A small helical binder against the kinase RsbW

The binder covered a largely helical surface of the serine-protein kinase RsbW from Amycolatopsis, where nonpolar side chains lay among acidic ones, bordered by an arginine-bearing loop. All structures and effects on binding described here were computed, and none was measured in an experiment.

Target sequence: MRRPADAAGRPLAGLATEVDLLPPLPPALDALHHREPATAENASRLRVVLARWLRGLGLTGDRHDDVVLAAYEAMANVVDHAYARAAGPLELHGHASAGTCTITVSDRGRWRRPRTVAGSFRGRGLGMMHELADEVLLRSNALGTTIRMTWQLGYPA

The starting binder, 67 residues long: VNAEELSRELREAFEDSDDEDEFDRDAMRLALRFGVPDWYPFRDAYRSAPDPDEALDALVDLAAELD

Computed backbone of the complex, before any changes:
Amino acid sequence: MRRPADAAGRPLAGLATEVDLLPPLPPALDALHHREPATAENASRLRVVLARWLRGLGLTGDRHDDVVLAAYEAMANVVDHAYARAAGPLELHGHASAGTCTITVSDRGRWRRPRTVAGSFRGRGLGMMHELADEVLLRSNALGTTIRMTWQLGYPA
Amino acid sequence: VNAEELSRELREAFEDSDDEDEFDRDAMRLALRFGVPDWYPFRDAYRSAPDPDEALDALVDLAAELD
Repeated sequence: MRRPADAAGRPLAGLATEVDLLPPLPPALDALHHREPATAENASRLRVVLARWLRGLGLTGDRHDDVVLAAYEAMANVVDHAYARAAGPLELHGHASAGTCTITVSDRGRWRRPRTVAGSFRGRGLGMMHELADEVLLRSNALGTTIRMTWQLGYPA
Repeated sequence: VNAEELSRELREAFEDSDDEDEFDRDAMRLALRFGVPDWYPFRDAYRSAPDPDEALDALVDLAAELD
């Protein structure tokens, strides 16, 4: 079992997997794509759009709610942290394939390290995503940040 | 939104939680379940609070405004 200390220069083990390149996704049976200015209003609106799309896929109950909560947290992080004084895009991608649902949230900014009061550090947002999603991948570089979250839907492919 | 019920559920989640991450998740799940229309102030309030008691107070104050 890996120790948290082994990941001291990276996010804590088990919270997210940092990658240089996101693995390709299989062909989608259904997909959702939105690109909007990264504002609190747009994050709220996209949450509703996403929730509706998930219901169209047949997701209900706790699984539906988990996807909505995790995706909203990722979008709110973009609003809070991706762009200092300038506006920039928030991209939401939903990808449904046999047996899986994958939500990807992207920006084109540079995540600033906000000063936080003790106990309110950004890592708690990754903790929530890790607890809600089956897998969390993070790619961050000079061109932006992408968080990909995946759920297994519990039916055969 | 039933503001009194949401406030009661927030206090109960706080008392039942073992740590801040558990309360964080439970509070946002309550916002979802109760149909809170704008989650951004909820998320901002608790993530900005200097300690868990102030986070709870901020969330309860916001819940009371939802009537």

The binder met this surface with its second and third helices and the loop between them. Each mutant was made from the best design so far, the incumbent, and compared with it. All mutations were in the binder.

The first mutant, p.Trp39Val, replaced a third-helix tryptophan that lay against target Arg47, Val68, Leu69 and Tyr72. It was predicted to weaken binding. No reliable complex emerged, probably because valine was too small to cover the patch spanned by the indole ring.

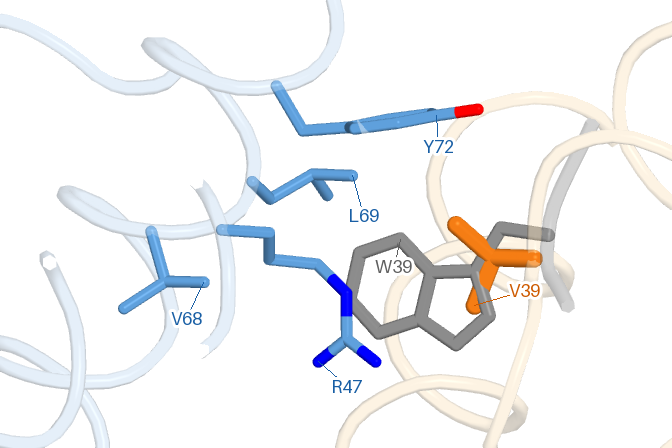
The p.Trp39Val site with target Arg47, Val68, Leu69 and Tyr72, showing the old side chain in gray, the new in orange and target residues in blue. These views use one predicted model apiece and draw its polar contacts as dashes; the text counts only contacts that most of the models share.

Next, p.Asp24Phe altered a second-helix residue resting on target Met128, while p.Asp61Arg altered a fourth-helix residue with no lasting target contact. Predicted affinity rose sharply, and this mutant became the incumbent. Phe24 packed against target Glu73 and Met128, whereas Arg61 stayed clear. A ring plausibly suited methionine better than a carboxylate did, although the two mutations were not separated.

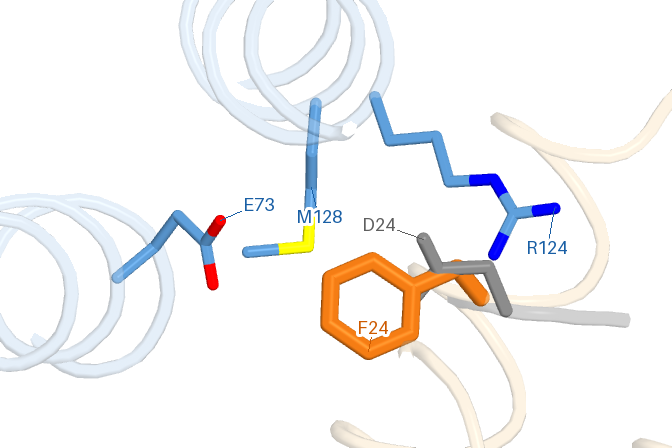
The p.Asp24Phe site with target Glu73, Arg124 and Met128.

With p.Phe24Leu, the ring lying on target Glu73 and Met128 gave way to a branched chain. The change was predicted to be damaging. Leucine reached only Met128, and binder Arg25 and Met28 lost their packing on target Met128 and Tyr72, respectively. The site apparently needed the ring's breadth as well as its nonpolar character.

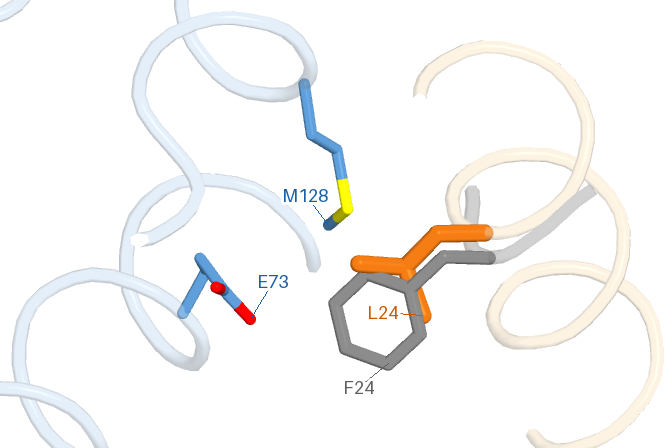
The p.Phe24Leu site with target Glu73 and Met128.

Another mutant combined p.Glu22Gln, at a second-helix position off the interface, with p.Arg47Leu, at a third-helix arginine salt-bridged to target Glu73. The pair was predicted to be advantageous and was carried forward. Leu47 only grazed target Ser120 and Arg122. Binder Met28 gained packing on target Met128, and binder Arg25 exchanged its salt bridge to target Glu131 for packing. These contacts did not readily explain the gain.

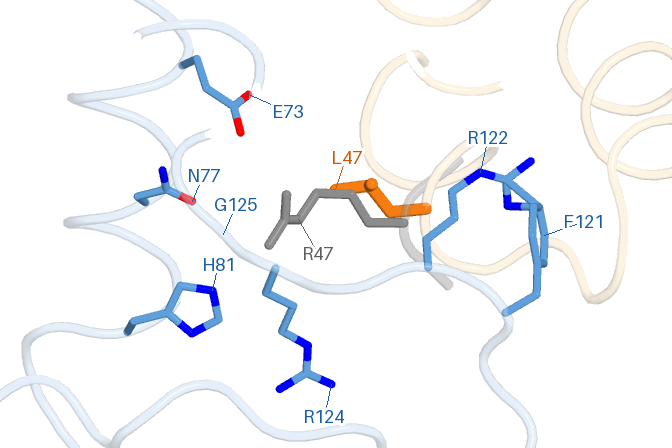
The p.Arg47Leu site with target residues including Glu73, Phe121 and Arg122.

Then p.Tyr40Arg, p.Tyr46His and p.Ala49Pro were made together. In the third helix, Tyr40 had touched target Ala40, Tyr72 and Val79 and hydrogen-bonded to Asp80; Tyr46 and the loop residue Ala49 had hydrogen-bonded to target Arg122. Predicted affinity fell steeply, and the model could not place the binder with confidence. Loss of the Tyr40 ring was a plausible cause, though not an isolated one.

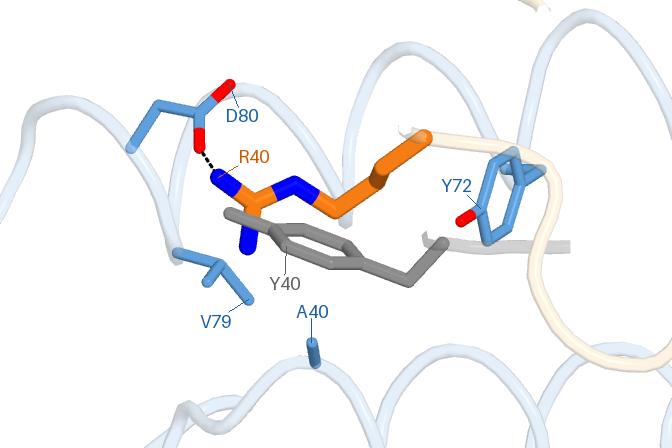
The p.Tyr40Arg site with target Ala40, Tyr72, Val79 and Asp80.

The mutations p.Phe24Ile and p.Leu32Phe changed two second-helix residues, one packed on target Glu73 and Met128, the other on Asp65, Val68 and Leu69. Together they were predicted to weaken binding greatly. No dependable arrangement was found, perhaps because one site was underfilled and the other crowded.

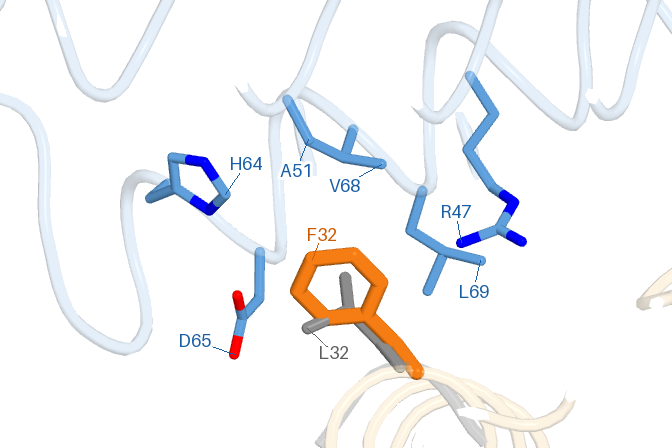
The p.Leu32Phe site with target residues including Asp65, Val68 and Leu69.

In another mutant, p.Trp39Asp removed the indole from the patch around target Leu69 and Tyr72, and p.Arg43His removed a third-helix arginine that bridged target Glu73 and Asp80 and hydrogen-bonded to Asn77. This was predicted to be severely damaging, and the binder's placement became uncertain. Aspartate would put charge on a largely nonpolar patch, while the shorter, mostly neutral histidine would struggle to pair with both acids.

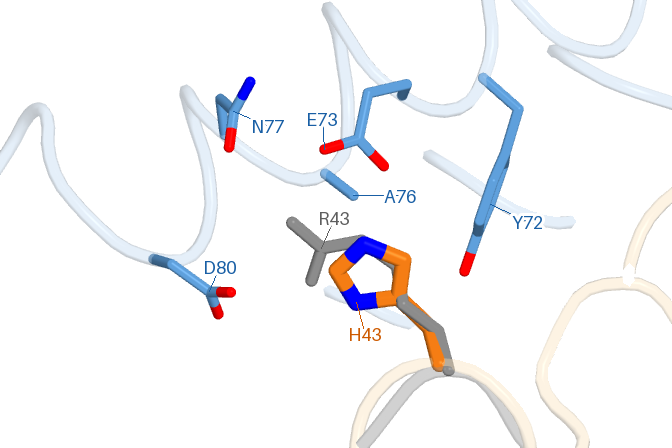
The p.Arg43His site, laid onto the incumbent's pose, with target Tyr72, Glu73, Ala76, Asn77 and Asp80.

The combination of p.Phe24Ile, p.Arg25Glu and p.Tyr46Ala altered the ring on target Glu73 and Met128, the arginine along target Met128, Glu131 and Leu132, and the tyrosine bonded to target Arg122. Predicted affinity fell. Ile24 merely brushed target Phe121, Glu25 kept only Met128, and Ala46 made no stable contact. Reduced packing and an acid near target Glu131 could both have contributed.

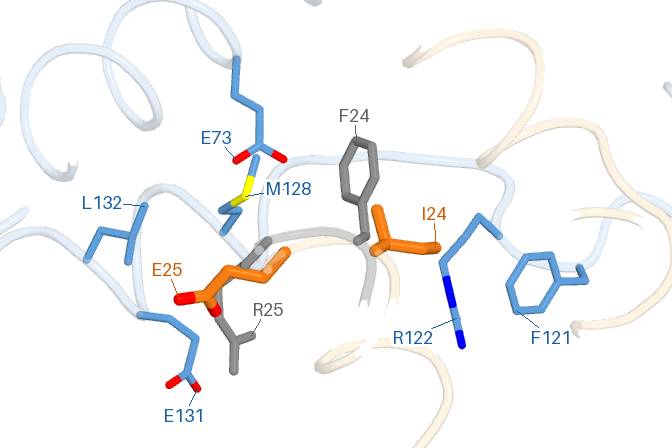
The p.Arg25Glu and p.Phe24Ile sites with target residues including Glu73, Met128, Glu131 and Leu132.

Lysines entered through p.Arg25Lys and p.Ala49Lys, replacing the arginine on target Met128, Glu131 and Leu132 and the alanine with a backbone hydrogen bond to target Arg122. The pair was predicted to weaken binding. Lys25 formed a salt bridge with Glu131 but left Met128, and Lys49 scarcely reached Arg122, a like charge. The new ion pair apparently could not offset the losses.

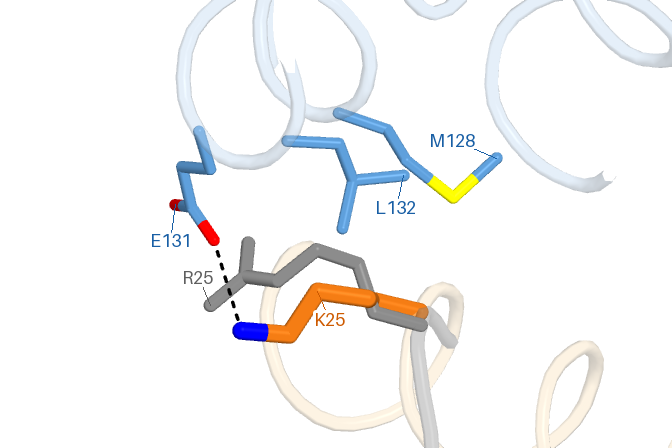
The p.Arg25Lys site with target Met128, Glu131 and Leu132.

The next mutant carried p.Arg29Ala, p.Pro37Leu and p.Tyr40Phe. Second-helix Arg29 had paired with target Asp66 and lain on Leu69, the loop residue Pro37 had made a backbone hydrogen bond to target Arg47, and Tyr40 had bonded to target Asp80. A large fall in affinity was predicted. Leu37 kept the backbone bond and Phe40 remained well packed, but the links to Asp66 and Asp80 vanished, suggesting that one or both mattered.

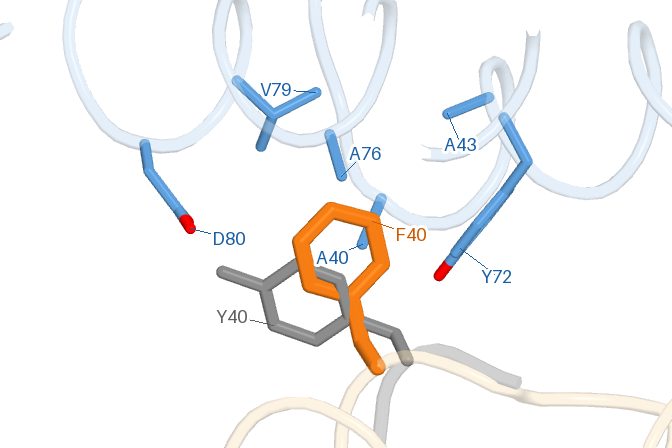
The p.Tyr40Phe site with target residues including Tyr72, Val79 and Asp80.

On its own, p.Tyr40Leu replaced the tyrosine that packed on target Ala40, Val79 and Asp80 and hydrogen-bonded to Asp80. It was predicted to be highly damaging. Leucine touched target Ala40 and Ala76 and kept a backbone bond to Tyr72, but lost Val79 and Asp80. The site seemed to favor a long ring with a hydroxyl at its tip.

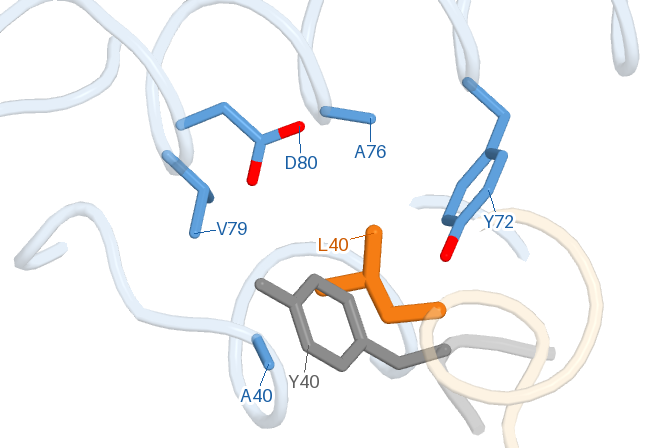
The p.Tyr40Leu site with target Ala40, Tyr72, Ala76, Val79 and Asp80.

The mutation p.Tyr46Phe took the hydroxyl from the third-helix tyrosine that packed against and hydrogen-bonded to target Arg122. It was predicted to strengthen binding and joined the incumbent. Phe46 made only glancing contact with target Arg124, so the contacts left the gain unexplained. Hydrogen bonds to a loop may have been worth little in competition with water.

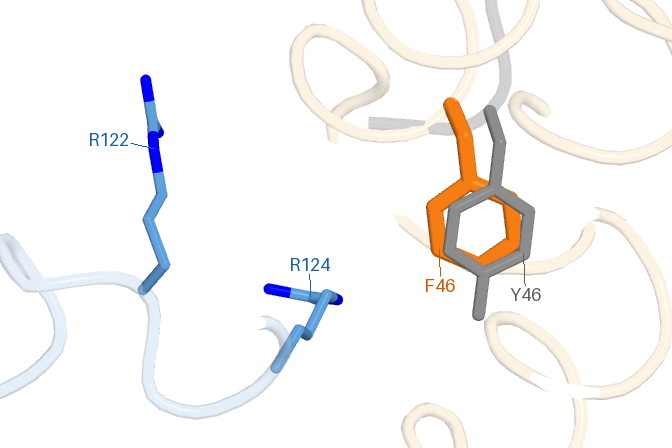
The p.Tyr46Phe site with target Arg122 and Arg124.

With p.Arg25Ala, the side chain along target Met128, Glu131 and Leu132 was cut to a methyl group. Predicted affinity declined. Alanine retained only Leu132, and the binder shifted, bringing its Asp19 near the like charge of target Glu131 and losing contacts with target Arg47, Val68 and Tyr72. The arginine probably helped to seat the second helix.

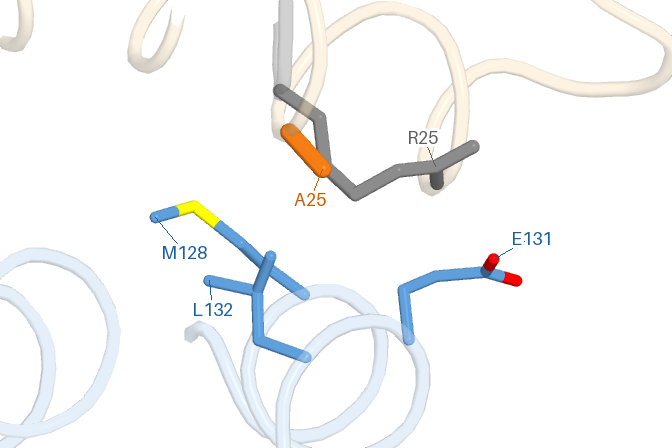
The p.Arg25Ala site with target Met128, Glu131 and Leu132.

The second helix then received p.Asp21Tyr, p.Arg25Glu and p.Arg33Glu. Asp21 had rested on target Arg124 and Arg25 on target Met128, Glu131 and Leu132, while Arg33 had no persistent partner. The set was predicted to weaken binding markedly, and no trustworthy complex resulted. Reversing two positive charges near an acidic surface may have caused repulsion, although the tyrosine could also have contributed.

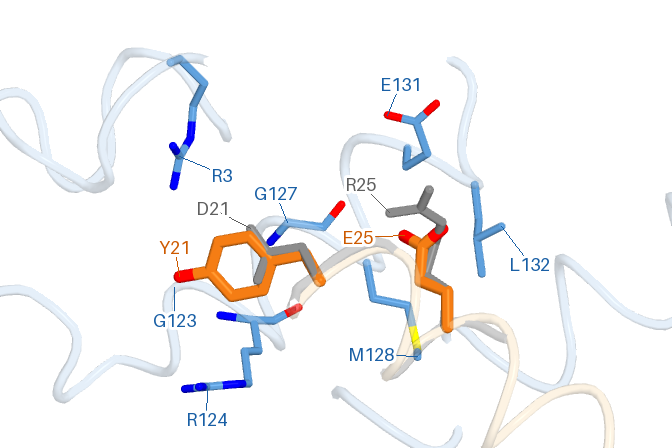
The p.Asp21Tyr and p.Arg25Glu sites, laid onto the incumbent's pose, with target residues including Arg124, Met128 and Glu131.

Together, p.Leu32Arg and p.Pro37Gln replaced the leucine on target Asp65, Val68 and Leu69 and the proline bonded to target Arg47. Predicted affinity dropped heavily, leaving the binder without a well-defined position. A charge against valine and leucine would be costly, and losing proline may have loosened the binder's loop.

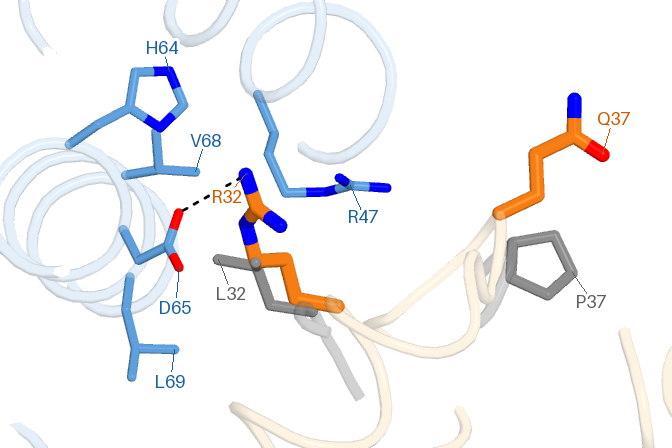
The p.Leu32Arg and p.Pro37Gln sites with target Arg47, His64, Asp65, Val68 and Leu69.

The pair p.Arg29Met and p.Leu32Ile changed the salt-bridge partner of target Asp66 and the leucine on target Asp65, Val68 and Leu69. It was predicted to be strongly damaging. Both new residues packed on Asp65 and Leu69, but the salt bridge and the Val68 contact were gone. Nonpolar bulk apparently could not replace the right charge or shape.

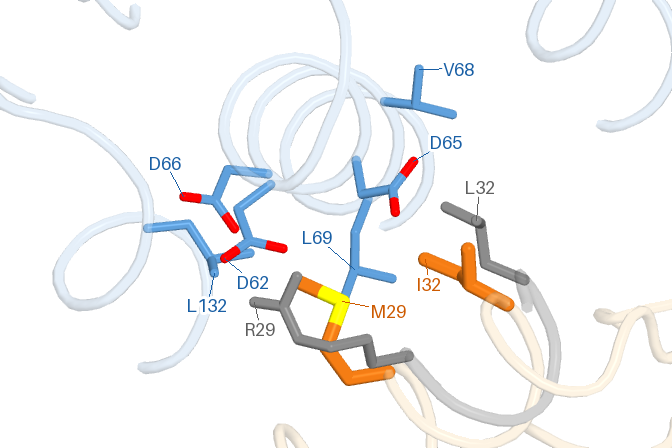
The p.Arg29Met and p.Leu32Ile sites with target residues including Asp65, Asp66, Val68 and Leu69.

Three aspartates without steady target contacts, in the second helix, third helix and following loop, were changed by p.Asp26Ala, p.Asp44Gln and p.Asp51Ser. Predicted affinity rose, and all three entered the incumbent. Only Gln44 approached the target, lightly touching Asp80. Direct contacts explained little, but a less negative binder may have been repelled less by the acidic surface.

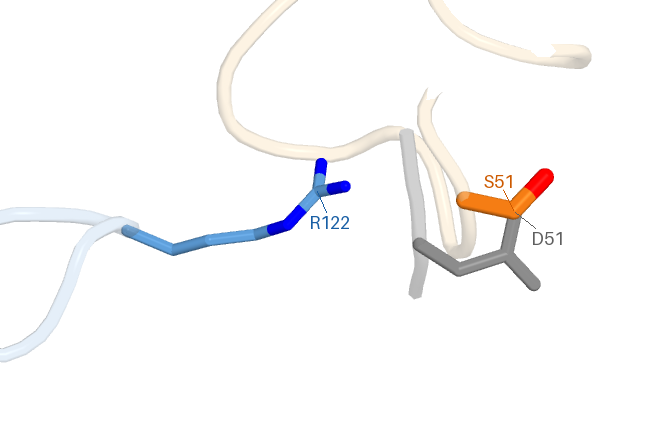
The p.Asp51Ser site with target Arg122.

On this background p.Arg25Ala was made again, the arginine now lying on target Met128 and Glu131. It was predicted to weaken binding. Alanine touched only target Leu132, and binder Pro37 again lost its backbone bond to target Arg47, consistent with Arg25 steadying the wider interface.

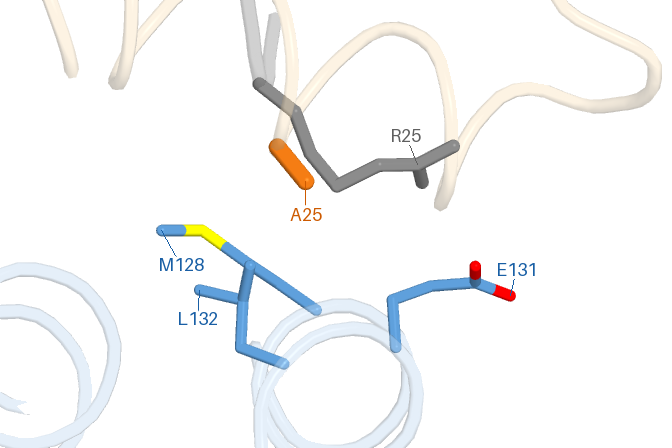
The p.Arg25Ala site in this background with target Met128, Glu131 and Leu132.

The mutations p.Arg29Ala and p.Trp39Ile replaced the arginine on target Asp66 and Leu69 and the tryptophan on target Arg47, Val68, Leu69 and Tyr72. The predicted loss of affinity was large. Ala29 hardly reached Leu69, and Ile39 kept only Arg47 and Tyr72. The missing salt bridge and thinner packing probably shared the blame.

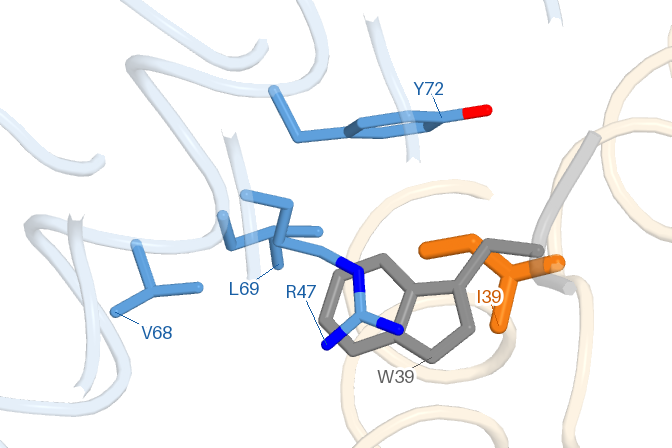
The p.Trp39Ile site with target Arg47, Val68, Leu69 and Tyr72.

The best design overall therefore carried p.Glu22Gln, p.Asp24Phe, p.Asp26Ala, p.Asp44Gln, p.Tyr46Phe, p.Arg47Leu, p.Asp51Ser and p.Asp61Arg. Its interface was modelled with confidence, and it was predicted to bind far better than the starting design.

Its sequence: VNAEELSRELREAFEDSDDEDQFFRAAMRLALRFGVPDWYPFRQAFLSAPSPDEALDALVRLAAELD

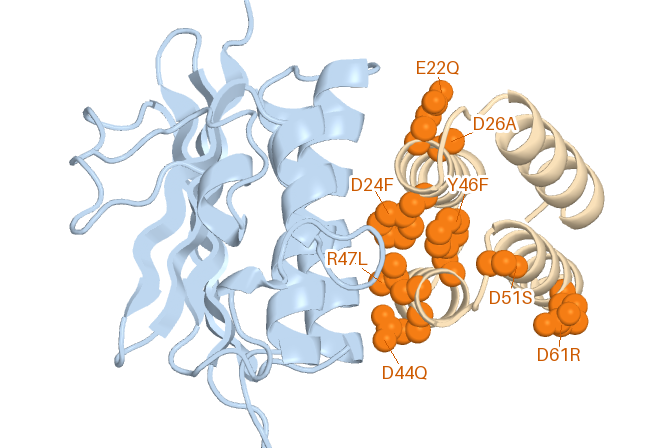
The whole final complex, with the target in pale blue, the binder in pale orange and side chains that differ from the start as orange spheres.

The predictions favored a binder with large rings at particular sites: Phe24 on target Glu73 and Met128, Trp39 on the patch formed by target Val68, Leu69 and Tyr72, and Tyr40 reaching target Asp80. Single mutations supported each of these, as they did Arg25 along target Met128 and Glu131. Evidence from combined mutations also favored keeping binder Leu32 against target Val68 and Leu69, Arg29 opposite target Asp66, and Arg43 between target Glu73 and Asp80. At binder position 46, which ended up against target Phe121, phenylalanine was preferred to tyrosine, and fewer acids outside the interface appeared helpful. The predictions disfavored shrinking the rings at positions 24, 39 and 40, putting charge on the nonpolar patch, and removing or reversing the positive charge at binder positions 25, 29 and 43.